Student: The target is the ubiquitin-like domain of Arabidopsis thaliana ubiquitin domain-containing protein 7SL RNA2: FTVHVKPYQEDTKMIQVEVNADDNVEELRKELVKMQERGELNLPHEAFHLVSSELPLIETKSFKWNRVADGDTIELIREK

The starting antibody Fv, numbered sequentially along each chain: VH: QVQLVQSGAEVKKPGSSVKVSCKASGGSISEVLVGWVRQAPGQGLEWMGVILAAINYDDYPQRFQGRVTITADESTATAYMELRSLRSDDTAVYYCARISPDLRRPPGYAYWGQGTLVTVSS VL: DIQMTQSPSSLSASVGDRVTITCRASDMISNSLNWYQHKPGEAPKLLIYSASTLHTGVPSRFSGSGSGTDFTLTINNLQPEDFATYYCQQVQKLRVSFGGGTKVEIK

Modelled complex:
Amino acid sequence: FTVHVKPYQEDTKMIQVEVNADDNVEELRKELVKMQERGELNLPHEAFHLVSSELPLIETKSFKWNRVADGDTIELIREK
Amino acid sequence: QVQLVQSGAEVKKPGSSVKVSCKASGGSISEVLVGWVRQAPGQGLEWMGVILAAINYDDYPQRFQGRVTITADESTATAYMELRSLRSDDTAVYYCARISPDLRRPPGYAYWGQGTLVTVSS
Amino acid sequence: DIQMTQSPSSLSASVGDRVTITCRASDMISNSLNWYQHKPGEAPKLLIYSASTLHTGVPSRFSGSGSGTDFTLTINNLQPEDFATYYCQQVQKLRVSFGGGTKVEIK
């Protein structure tokens, strides 16, 4: 299924990323890093959480375990 | 079945601190939200803050910012709440609460400690 | 932060009655609302989550309804053991908040 990633700062366009519900959320982080390496986006320099509906995701668990659904938005929120 | 067992009642002087423990048996403490709630005499339930230890996340209501620290020790499956600069109106029963793992989005706080009475008096 | 306004603050009813408790959020919370029962000397008990879903082991005489900002807890066929204070709680944000409580007294 598809999630919409809201990049940190400056970019109001959401990036669509295809994920598997049974994959760990950390796979999304890996894909975002690859996209930055290809010049397709810029990630925060600071450490950040992946957050959906204002609830931080546990990245060692699947999208399904985290209750992320098709079409949901994931935001990058800087750690304090 | 998860049980949360809290430390015993405490009597404190104004200006001091209290640290209440909450030990979980039969469940993870790190991969679930753990919150703290208090009830002062004649008052309702009041939220004090939350921790998600697996990702080093904690947060507090504005009124408690700077006075409350919530921590967890994963090796002992124990969460802690420290309230500093105690005042007489901090006299309350303090509860820890943990979500059920299958009630994480939105959170459902299904497990509660027995409560810890903290009395602040000179 | 989201404020929860609960009414009434107290009520008295007889065994067998239907009672209704309402909760209003100051902002949209969709269905992210829990209901708790709290008796003196005990920890709160989760009754209902996601506005309308009964938690395991909760009697079917309890029901919840509502979405958005207005929510209702209904107790049908009130029993003596239902004497307690009831709280709603929004969980739309991690900084959760409780309603002020409704004390249900059995006549």

All structures and binding outcomes here are predicted, not measured.

What do heavy-chain L52Y and D58T do in the first trial?

Tutor: They are predicted to weaken binding. In heavy-chain CDR-H2, Leu52 rests against target Ile58, while the Asp58 backbone hydrogen-bonds to target Lys80. The variant cannot be placed reliably, so the cause is unclear.

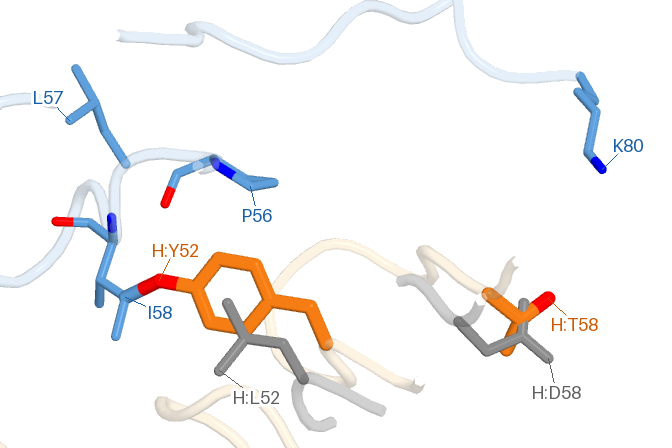
Heavy-chain L52Y and D58T (old side chains gray, new orange) beside target Pro56, Ile58 and Lys80 (blue). Only one of the repeated predictions is pictured each time, with dashes for its possible hydrogen bonds; the text counts only contacts that most of the models share.

Student: And light-chain N31R?

Tutor: Predicted binding is essentially unchanged, so the starting design stays. Neither side chain at this CDR-L1 position steadily touches the target, though heavy-chain Asp102 gains a salt bridge to target Arg67.

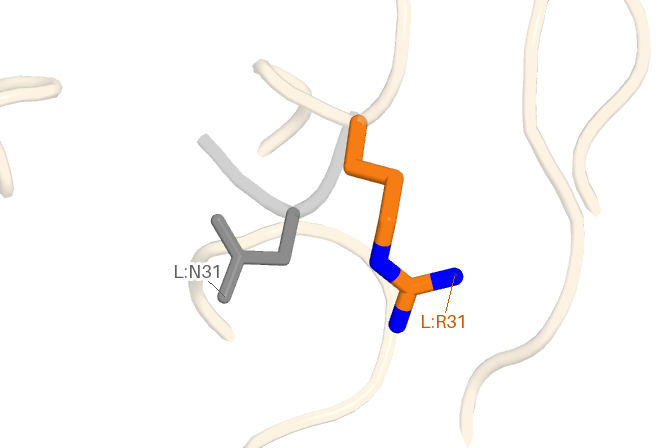
Light-chain N31R, with no target residue close enough to draw.

Student: What about heavy-chain E31L and R104E with light-chain K93H?

Tutor: Predicted binding is far weaker, with no dependable pose. Originally, heavy-chain Glu31 pairs with target Lys61, light-chain Lys93 pairs with target Glu54, and heavy-chain Arg104 lies against target Trp65. Losing complementary charges may hurt, but no substitution is isolated.

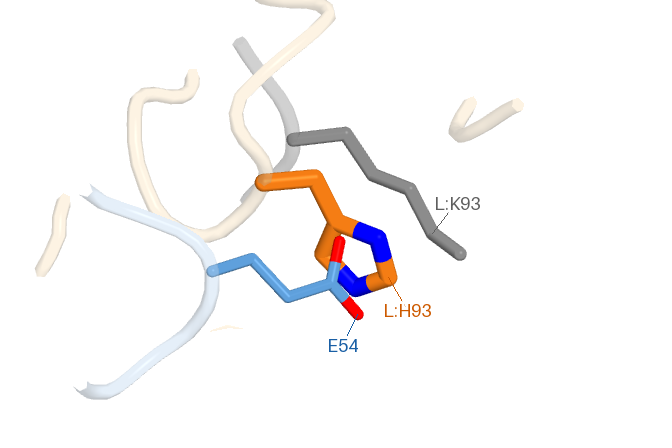
Light-chain K93H beside target Glu54.

Student: How do heavy-chain E31W and L52W fare with light-chain L94V?

Tutor: They are far inferior by the score. The original heavy-chain residues both touch target Ile58, and light-chain Leu94 covers target Leu55 and Pro56. Two tryptophans might crowd that surface, although the new pose is too uncertain to tell.

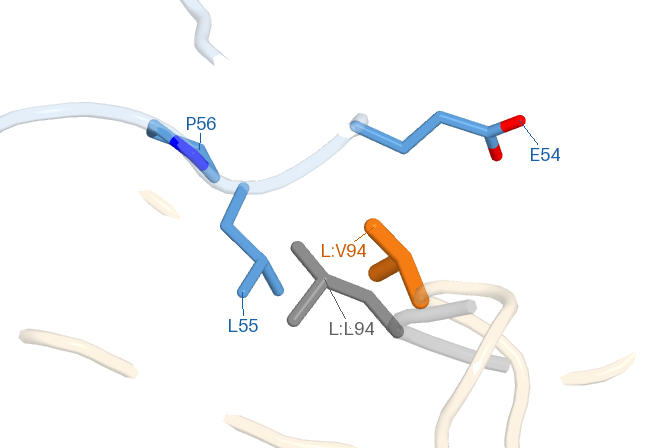
Light-chain L94V, overlaid on the earlier pose, with target Glu54, Leu55 and Pro56.

Student: And heavy-chain R104P with light-chain L94Y?

Tutor: This pair is predicted to weaken binding. It replaces side chains touching target Trp65, Leu55 and Pro56. Proline could distort CDR-H3, or tyrosine could be too bulky in CDR-L3; no trustworthy pose settles it.

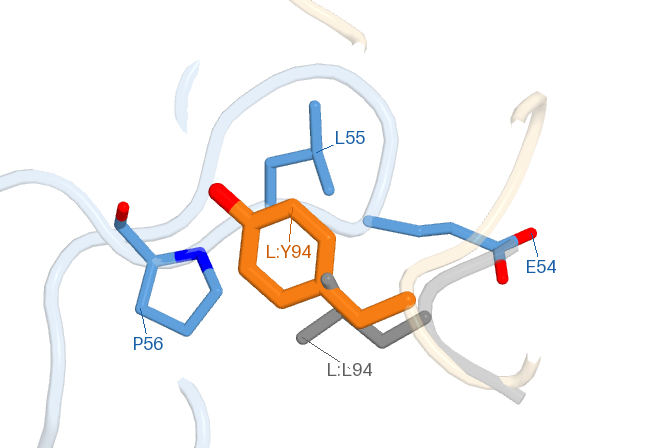
Light-chain L94Y, overlaid on the earlier pose, with target Glu54, Leu55 and Pro56.

Student: What does heavy-chain I55N do alone?

Tutor: Predicted binding is weaker. This CDR-H2 isoleucine sits against target His49 and Pro56. The variant's placement is uncertain, but polar asparagine probably suits those rings less well.

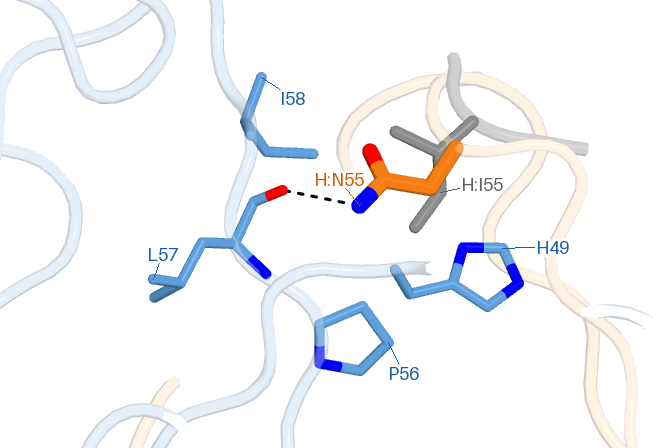
Heavy-chain I55N near target His49, Pro56 and Ile58.

Student: And light-chain L94G?

Tutor: It is predicted to strengthen binding and becomes the current lead. Leucine's packing against target Leu55 and Pro56 disappears, but light-chain Gly94 and Lys93 both gain backbone-to-backbone hydrogen bonds with target Glu54. Removing the side chain may let CDR-L3 settle against that loop.

Heavy-chain contacts also rearrange: Leu33 and Leu52 pick up target Leu55 and Pro56, respectively, which heavy-chain Arg105 and Ile55 release.

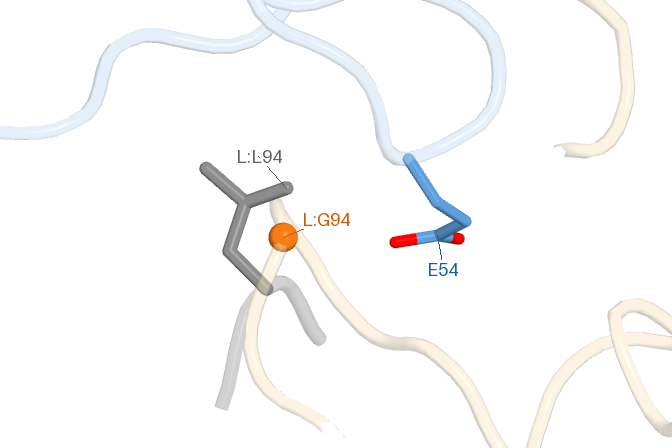
Light-chain L94G beside target Glu54, with the old binder overlaid on the new pose.

Student: What happens with heavy-chain P101R and light-chain N31R?

Tutor: The pair is superior by the score, and both carry forward. In CDR-H3, the proline only grazes target Arg67, whereas arginine reaches target Trp65, whose aromatic ring suits a long, positively charged side chain. Light-chain Arg31 still lacks steady contact and makes little difference alone, so heavy-chain P101R probably supplies the gain.

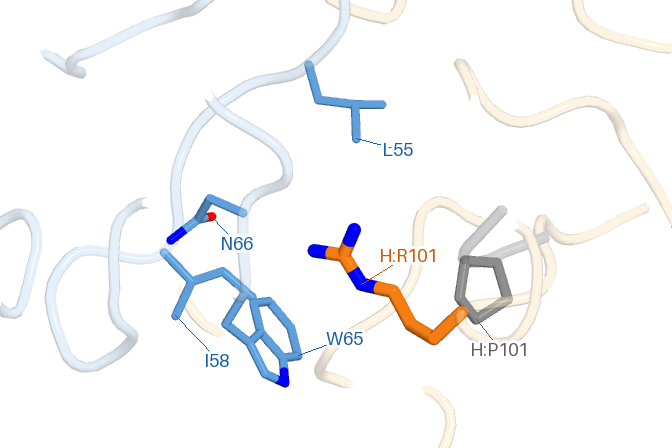
Heavy-chain P101R near target Leu55, Ile58, Trp65 and Asn66.

Student: How about heavy-chain D59E and L103P with light-chain R31K?

Tutor: They are about level by the score, so the current lead stands. Heavy-chain Glu59 preserves the salt bridge to target Lys80, and the heavy-chain Pro103 backbone hydrogen-bonds to target Arg67. Light-chain Lys31 touches target Glu54 and pairs with target Asp72. However, heavy-chain Arg101 leaves target Trp65, perhaps cancelling those gains.

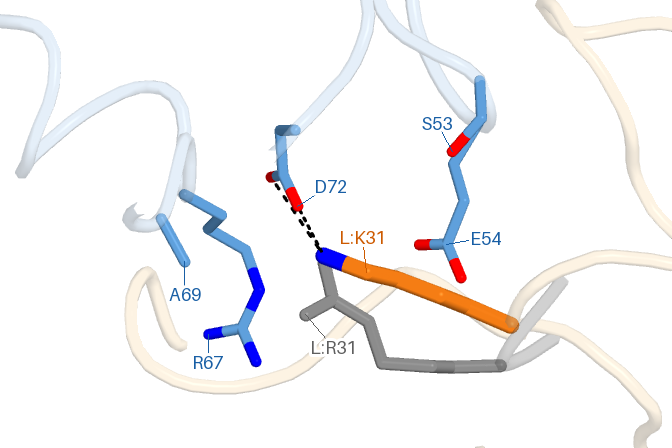
Light-chain R31K near target Glu54, Arg67 and Asp72.

Student: And light-chain G94R?

Tutor: Predicted binding is weaker. Arginine forms a salt bridge with target Glu54 and touches target Ile77, but the pose shifts. Glycine's backbone bond goes, as does the one between light-chain Lys93 and target Ser53. Backbone pairing seems worth more here than the added charge pair.

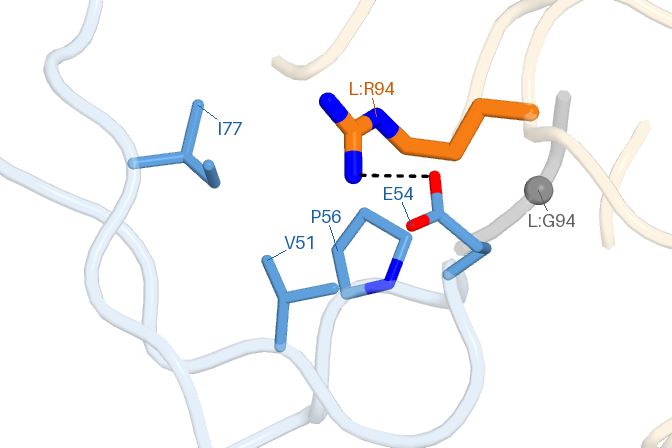
Light-chain G94R among target Val51, Glu54, Pro56 and Ile77.

Student: What of heavy-chain I55S with light-chain G94I?

Tutor: That combination is far inferior by the score and has no reliable pose. Serine may sacrifice packing against target His49 and Ile58, while branched isoleucine may disrupt backbone pairing with target Glu54. Their effects cannot be separated.

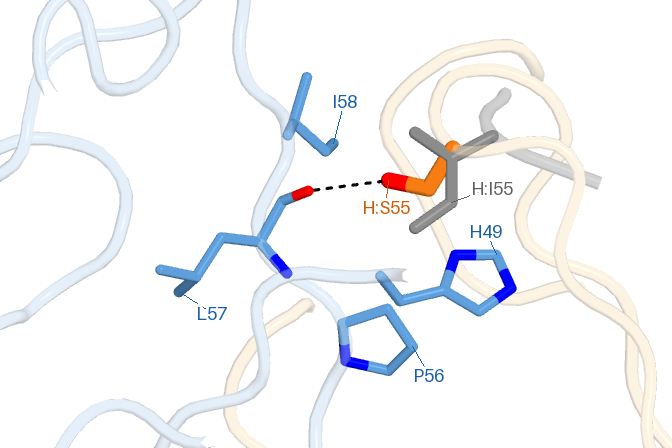
Heavy-chain I55S near target His49, Pro56 and Ile58.

Student: And heavy-chain D58G with light-chain Q92V and K93P?

Tutor: Together they are predicted to weaken binding. The first two replace residues with only glancing contacts. Light-chain Lys93, however, forms a salt bridge with target Glu75 and backbone bonds with target Ser53 and Glu54. Proline, lacking both charge and an amide hydrogen, loses these, and light-chain Gly94 loses its backbone bond too. That is a plausible cause, though not an isolated one.

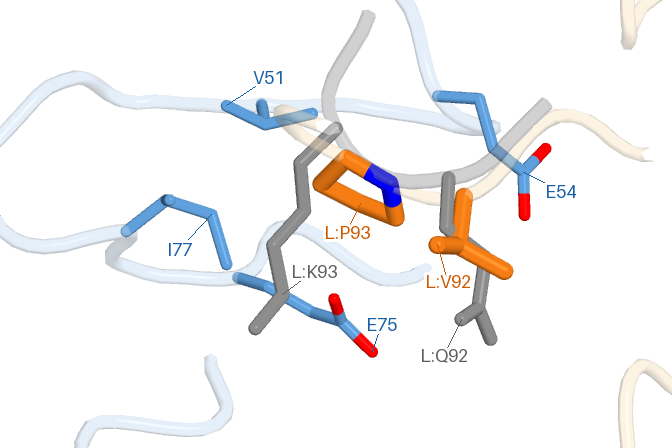
Light-chain K93P and Q92V near target Val51, Glu54 and Glu75, with the old binder overlaid on the new pose.

Student: What about heavy-chain D59Y, L103I and R104E?

Tutor: Predicted binding is stronger, and all three join the current lead. The contacts do not explain why: tyrosine gives up a salt bridge to target Lys80, and both CDR-H3 positions merely brush target Arg67 before and after. Glutamate might suit that positive neighbor, but R104E also appears in an earlier losing combination.

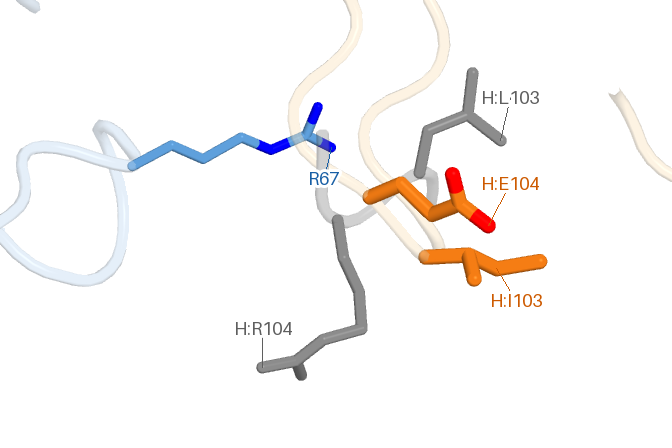
Heavy-chain L103I and R104E beside target Arg67.

Student: How do heavy-chain N56L and Y57F compare?

Tutor: They are inferior by the score, for no evident reason in the contacts. Heavy-chain position 56 still skims target His49, and phenylalanine, like tyrosine, lies against target His49 and Pro56.

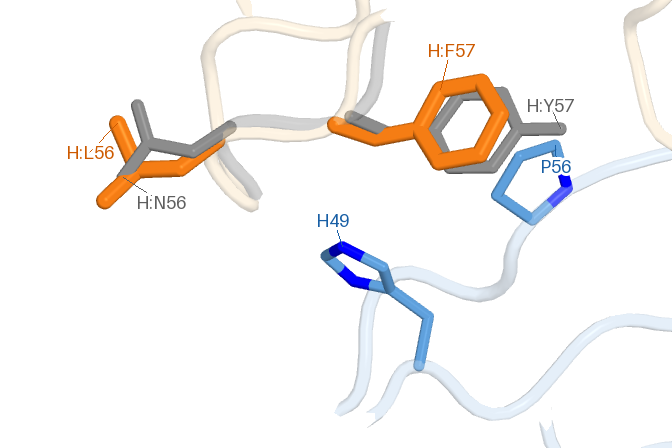
Heavy-chain Y57F and N56L beside target His49 and Pro56.

Student: And heavy-chain I103L with light-chain I29D and G94R?

Tutor: Predicted binding is weaker. The first two positions make little or no contact either way. Light-chain Arg94 touches target Ile77 and hydrogen-bonds to target Glu54, but backbone-to-backbone pairing with target Ser53 and Glu54 disappears. This resembles G94R alone and may explain the decline.

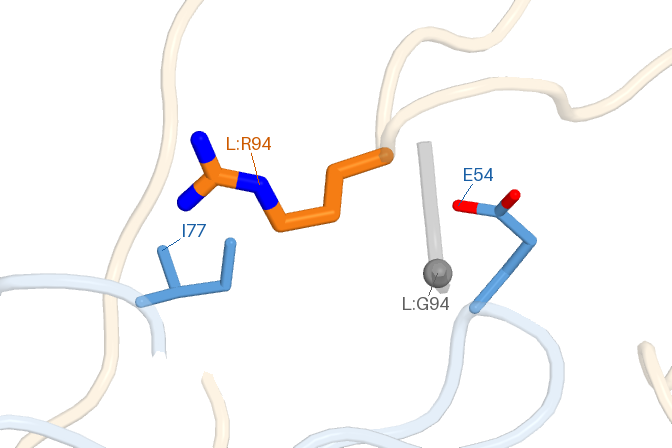
Light-chain G94R near target Glu54 and Ile77, with the old binder overlaid on the new pose.

Student: Which design is best overall?

Tutor: The one carrying heavy-chain D59Y, P101R, L103I and R104E with light-chain N31R and L94G. Its predicted binding is far stronger than the starting design's, and its interface is modelled with moderate confidence.

Its sequence: VH: QVQLVQSGAEVKKPGSSVKVSCKASGGSISEVLVGWVRQAPGQGLEWMGVILAAINYDYYPQRFQGRVTITADESTATAYMELRSLRSDDTAVYYCARISRDIERPPGYAYWGQGTLVTVSS VL: DIQMTQSPSSLSASVGDRVTITCRASDMISRSLNWYQHKPGEAPKLLIYSASTLHTGVPSRFSGSGSGTDFTLTINNLQPEDFATYYCQQVQKGRVSFGGGTKVEIK

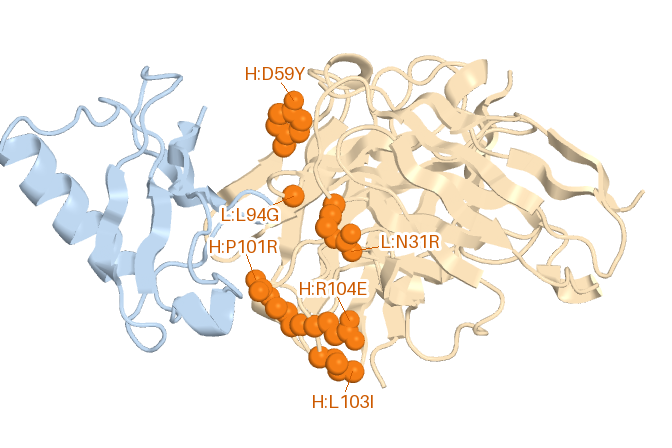
The final complex, with the target pale blue, the binder pale orange and side chains that differ from the start as orange spheres.

Student: So what does this target want from a binder?

Tutor: The predictions favor backbone pairing with target Ser53 and Glu54, supplied by glycine at light-chain 94 and lysine at light-chain 93, whose charge also complements target Glu75.

They favor hydrophobic or aromatic side chains, as in heavy-chain Leu33, Leu52, Ile55 and Tyr57, over target His49, Leu55, Pro56 and Ile58. Around that patch, heavy-chain Arg101 meets target Trp65, heavy-chain Arg105 and Pro106 meet target Arg67, and acidic heavy-chain Glu31 and Asp58 pair with target Lys61 and Lys80.

They disfavor small polar residues at heavy-chain 55 and bulky ones at light-chain 94, even when these add a salt bridge. Less certainly, since the evidence comes from combined substitutions, they disfavor large aromatics at heavy-chain 52, losing the acid at heavy-chain 31, and proline at light-chain 93.